# Designing an antibody against the ribonuclease P protein

The target is the protein component of ribonuclease P, a tRNA-processing enzyme, from Betaproteobacteria. The site spans a helix, the adjoining strands and their loops. Our binder is an antibody Fv, numbered sequentially along each chain. All structures and binding effects here are computed, not measured.

Target sequence: MDVLNPENLDFSFPDKRRLHAAAEFSQVFAARRVLRGSFFNLHYLAVRPTALPAGIGARIGLVVAKKLARRAVQRNLLKRLAREAFRHAHGGLPPYDLVLRLSRPVAGSLQAETRHAWRADIDQLLGRLAGLAQRQGQN

Starting Fv: VH: QVQLQESGPGLVKPSQTLSLTCTVSAYSISDGDFWNWIRQHPGKGLEWIGYINFVGITNYNPSLKSRVTISRDTSKNQFSLKLSSVTAADTAVYYCARIDVGKRNESWGQGTTLTVSS VL: DIQMTQSPSSLSASVGDRVTITCRASQNIGDYLAWYQQKPGKVPKPLIYSASNLYSGVPSRFSGSGSGTDFTLTISSLQPEDVATYFCHQVYLGTETFGAGTKLELK

Initially, VH Phe34, Phe54, Val55 and Ile57 gather around the target's Phe29, while VL Glu96 and Asp31 form salt bridges with its Arg32 and Arg33, respectively. Each round modifies the parent sequence, the best design so far. Binder residues are marked VH or VL, and the rest belong to the target.

## The heavy-chain loops and their VL neighbours

What does changing VH glycine 102 to isoleucine, in CDR-H3, do?

Prediction: a large gain. Glycine makes no lasting contact, whereas isoleucine rests against Arg33, which VL Tyr32 releases. Arginine has a hydrocarbon stem below its charged tip, which probably suits a nonpolar partner. The replacement is carried forward.

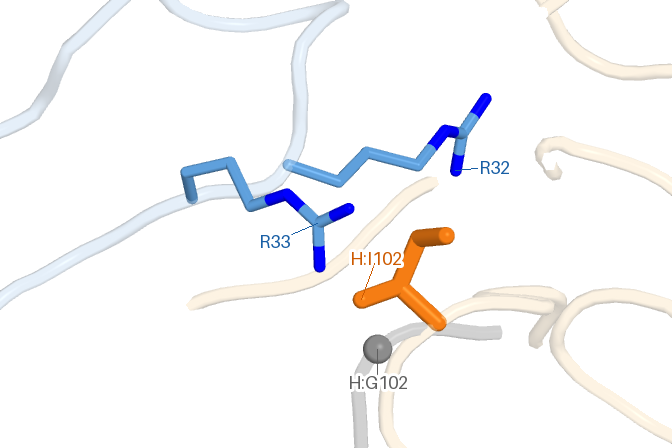
VH glycine 102 to isoleucine beside Arg32 and Arg33, with the old side chain gray, the new one orange and target residues blue. Each close-up shows one of several predicted models, with close polar atoms joined by dashes; some don't hold up in repeat predictions, and the text doesn't count them.

How does VH asparagine 59 to leucine, in CDR-H2, fare?

Prediction: computed binding goes down sharply. Asparagine only grazes Ser26, and the variant has no reliable pose, so contacts cannot explain the drop. Leucine may be a poor neighbour for the serine hydroxyl.

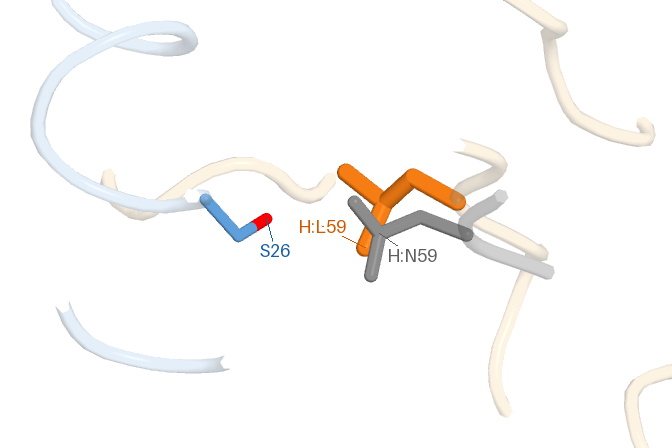
VH asparagine 59 to leucine near Ser26, overlaid on the parent's pose.

What if VH tyrosine 51 to aspartate, in CDR-H2, accompanies VH isoleucine 102 to tryptophan?

Prediction: a much poorer predicted binder. In the parent, VH Tyr51 brushes Ala30 and Arg32, and VH Ile102 leans on Arg33. The variant cannot be placed with confidence, and either the new charge or the bulky ring could be responsible.

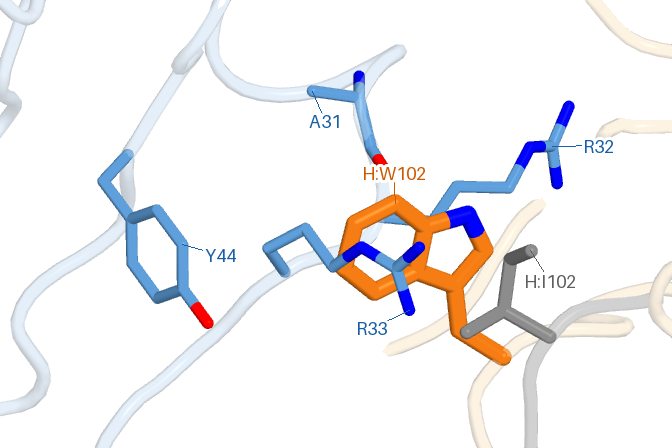
VH isoleucine 102 to tryptophan amid Ala31, Arg32, Arg33 and Tyr44, overlaid on the parent's pose.

Next, what comes of VH phenylalanine 54 to tryptophan, in CDR-H2, with VL leucine 93 to serine, in CDR-L3?

Prediction: a large loss. The phenylalanine sits against Phe29, His43 and Arg101, and the leucine against Pro49. Tryptophan might crowd its site while serine gives up nonpolar surface, but no dependable pose supports either explanation.

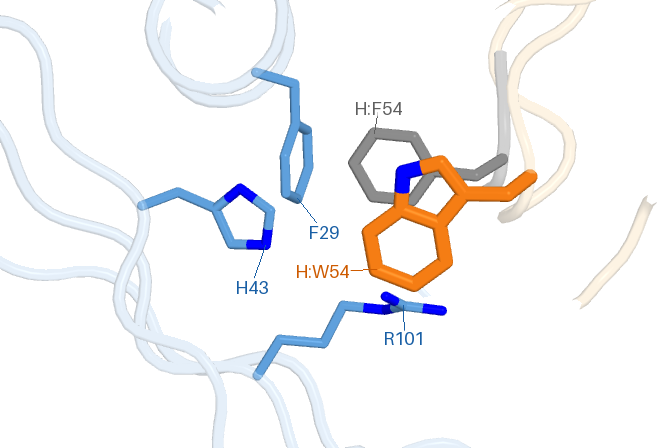
VH phenylalanine 54 to tryptophan by Phe29, His43 and Arg101, overlaid on the parent's pose.

## Around the target's Ala30 and Arg32

What follows from VL valine 91 to asparagine, in CDR-L3?

Prediction: computed binding falls steeply. Valine lies against Arg32, but asparagine merely skims Ala30, Ala31 and Arg32. The binder shifts, gaining CDR-H3 contacts while VH Phe34, Phe54 and Val55 lose their holds on Arg32, His43 and Phe29, respectively. Asparagine seems to neither pack well nor find a hydrogen bond here.

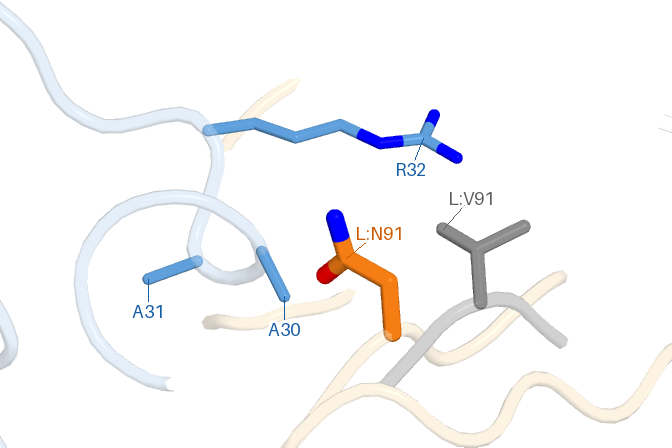
VL valine 91 to asparagine beside Ala30, Ala31 and Arg32.

Now take two CDR-H1 replacements, VH serine 30 to leucine and VH phenylalanine 34 to leucine. What do you expect?

Prediction: this is a far poorer predicted binder, with an uncertain pose. In the parent, VH Ser30 has a backbone hydrogen bond with Arg101, and VH Phe34 covers Phe29, Ala30 and Arg32. Losing that broad ring is a plausible cost, though the two effects cannot be separated.

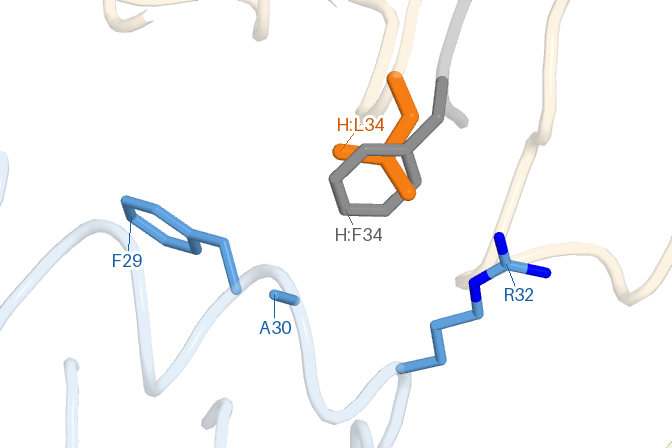
VH phenylalanine 34 to leucine near Phe29, Ala30 and Arg32.

What is the effect of VH isoleucine 99 to threonine, in CDR-H3?

Prediction: a large loss. The isoleucine's backbone hydrogen bond with Arg32 gives way to a faint touch. VH Val101 and Arg104 pick up contacts with Arg32, but VH Ile102 leaves Arg33, and VH Arg104 brings its like charge close to that residue. The larger nonpolar side chain may help position the loop.

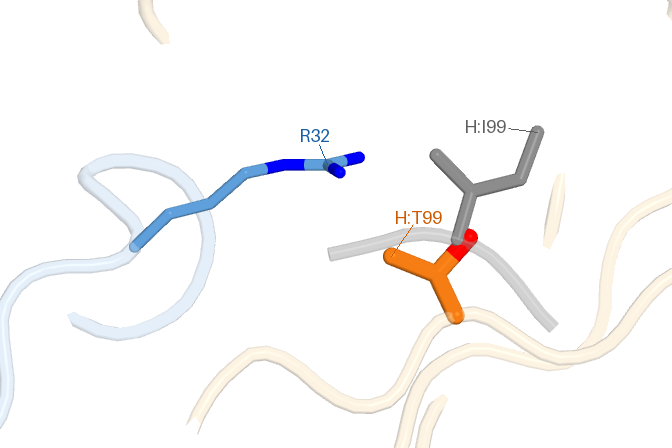
VH isoleucine 99 to threonine at Arg32, with the old binder overlaid on the new pose.

## The helix face at Phe29

How does VH isoleucine 57 to methionine, in CDR-H2, compare with the parent?

Prediction: computed binding goes up. Isoleucine meets Ser26 and Phe29, and methionine keeps both while reaching Ala22 and Phe25. Its longer, flexible chain apparently follows this largely nonpolar helix face more closely. It joins the parent sequence.

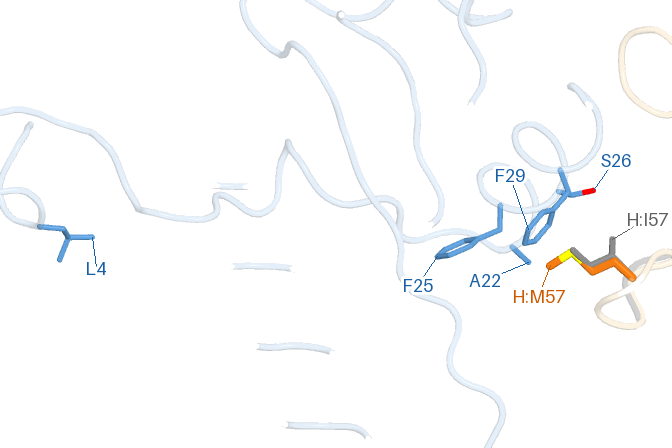
VH isoleucine 57 to methionine along Ala22, Phe25, Ser26 and Phe29.

And VH methionine 57 to glutamine, together with VL tyrosine 92 to valine in CDR-L3?

Prediction: a large loss, with no trustworthy pose. Glutamine has similar reach to methionine, but its polar amide probably suits Phe25 and Phe29 less well. VL Tyr92 only brushes Val47 in the parent, yet its replacement could also contribute.

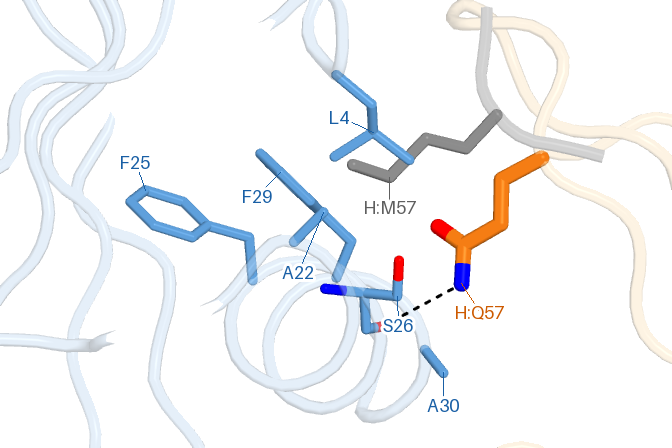
VH methionine 57 to glutamine near Ala22, Phe25, Ser26 and Phe29.

What happens with VH phenylalanine 34 to tyrosine?

Prediction: a poorer predicted binder. Tyrosine stays against Phe29 and Arg32 and adds a hydrogen bond to the Phe29 backbone, but loses Ala30. Contacts reshuffle elsewhere, and the backbone hydrogen bonds of VH Ser30 and Ile99 disappear. The new bond may not repay the cost of accommodating the hydroxyl.

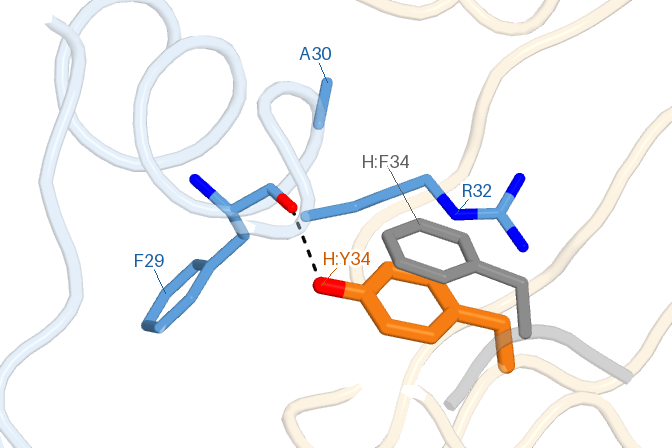
VH phenylalanine 34 to tyrosine beside Phe29, Ala30 and Arg32.

## The target's strands and the loops facing them

What results from VH lysine 103 to asparagine, in CDR-H3, paired with VL valine 91 to histidine?

Prediction: a gain. Lysine grazes Val34, and asparagine has no persistent contact. Histidine keeps valine's contact with Arg32, adds Ala31 and hydrogen-bonds to the Ala30 backbone. In the shifted pose, VH Asn59 bonds to Ser26, and VH Ile99 and Val101 settle against Arg32, although VH Phe34 leaves it and the backbone bonds of VH Ser30 and Ile99 are lost.

Histidine may supply the packing and bonding that asparagine lacks at VL 91, and removing a positive charge may help near an arginine-rich surface. Neither replacement can be credited alone, and both are carried forward.

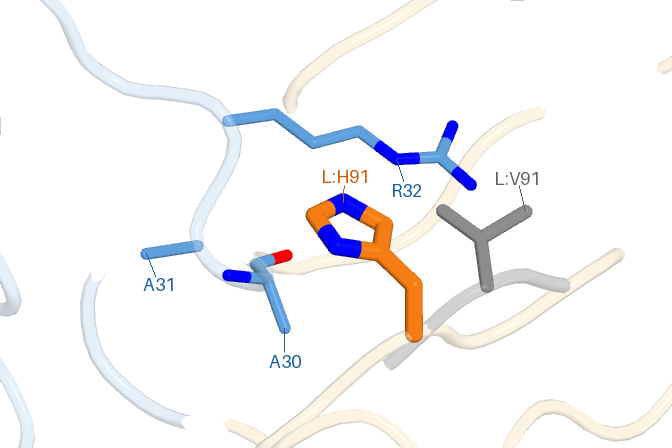
VL valine 91 to histidine beside Ala30, Ala31 and Arg32.

Where does VH valine 101 to isoleucine, in CDR-H3, lead?

Prediction: computed binding is essentially unchanged. Both side chains touch Arg32, and isoleucine also reaches Val34, evidently to little benefit. The parent keeps valine.

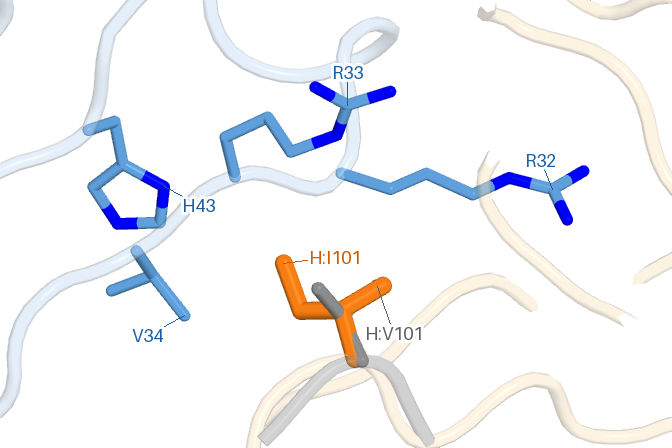
VH valine 101 to isoleucine near Arg32, Arg33 and Val34.

What about VH asparagine 59 to tyrosine with VL tyrosine 32 to threonine, in CDR-L1?

Prediction: computed binding drops greatly. VH Tyr59 touches Ser26 without asparagine's hydrogen bond. VL Tyr32 spans Ala31, Arg33, Leu45 and Val47 and bonds to the Ala46 backbone, whereas threonine scarcely reaches Ala31. VH Val55 and Met57 also come off Phe29. Both replacements give up interactions, so both may contribute.

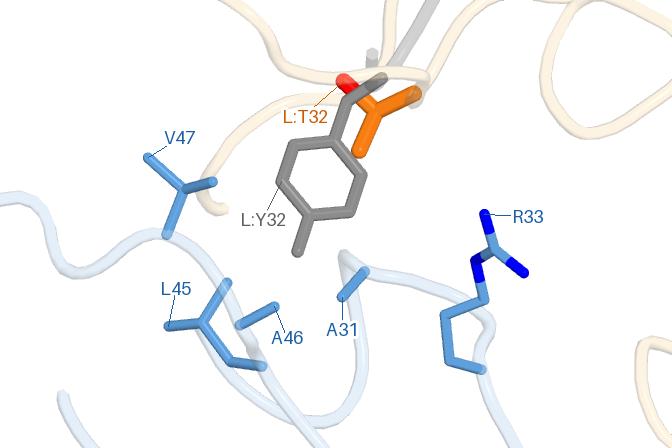
VL tyrosine 32 to threonine near Ala31, Arg33, Leu45, Ala46 and Val47.

How does the design respond to VH phenylalanine 54 to tyrosine plus VL tyrosine 32 to asparagine?

Prediction: a loss. VH Tyr54 retains Phe29 and His43 but not Arg101. VL Asn32 only skims Ala30 and Ala31, and VL Ser50 loses its hydrogen bond to Arg33. Removing the VL ring again looks costly, though it is never tested alone.

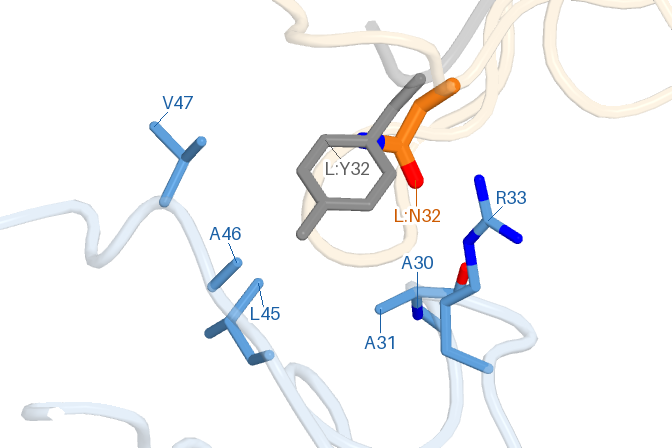
VL tyrosine 32 to asparagine near Ala31, Arg33, Leu45, Ala46 and Val47.

## What this target wants

The best design carries VH Met57, Ile102 and Asn103 and VL His91. It is a far better predicted binder than the start, with a confidently modelled interface.

Its sequence: VH: QVQLQESGPGLVKPSQTLSLTCTVSAYSISDGDFWNWIRQHPGKGLEWIGYINFVGMTNYNPSLKSRVTISRDTSKNQFSLKLSSVTAADTAVYYCARIDVINRNESWGQGTTLTVSS VL: DIQMTQSPSSLSASVGDRVTITCRASQNIGDYLAWYQQKPGKVPKPLIYSASNLYSGVPSRFSGSGSGTDFTLTISSLQPEDVATYFCHQHYLGTETFGAGTKLELK

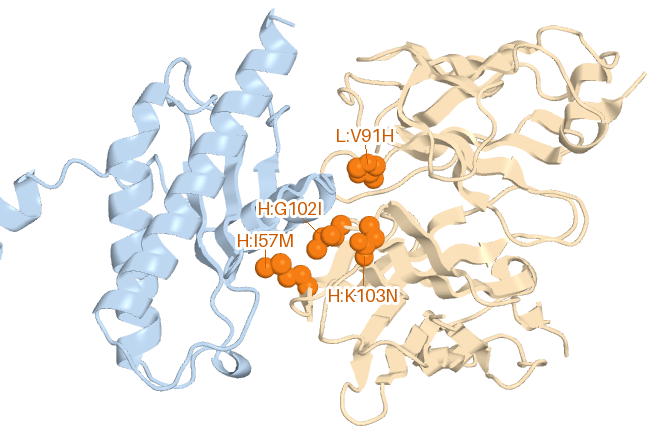
The final complex, with the target pale blue, the binder pale orange and side chains that differ from the start as orange spheres.

The predictions favor nonpolar cover for the helix around Phe29: phenylalanine at VH 34 and 54, valine at VH 55 and a flexible methionine at VH 57. At the edge, VH Asn59 offers Ser26 a small polar partner.

For the target's arginines, they favor aliphatic side chains, with VH Ile99 and Val101 against Arg32, and VH Ile102 now against Arg36. The salt bridges from VL Glu96 and Asp31 persist, though neither is tested. In VL, the favored design has Tyr32 and His91, rings that combine packing with hydrogen bonds to the target's backbone, while Tyr92 and Leu93 meet the stretch from Leu45 to Pro49.

The predictions argue against a hydroxyl on VH Phe34, leucine at VH 59, threonine at VH 99 and asparagine at VL 91. Paired replacements suggest, less firmly, avoiding a small residue at VL 32, a polar one at VH 57 and tryptophan at VH 54 or 102.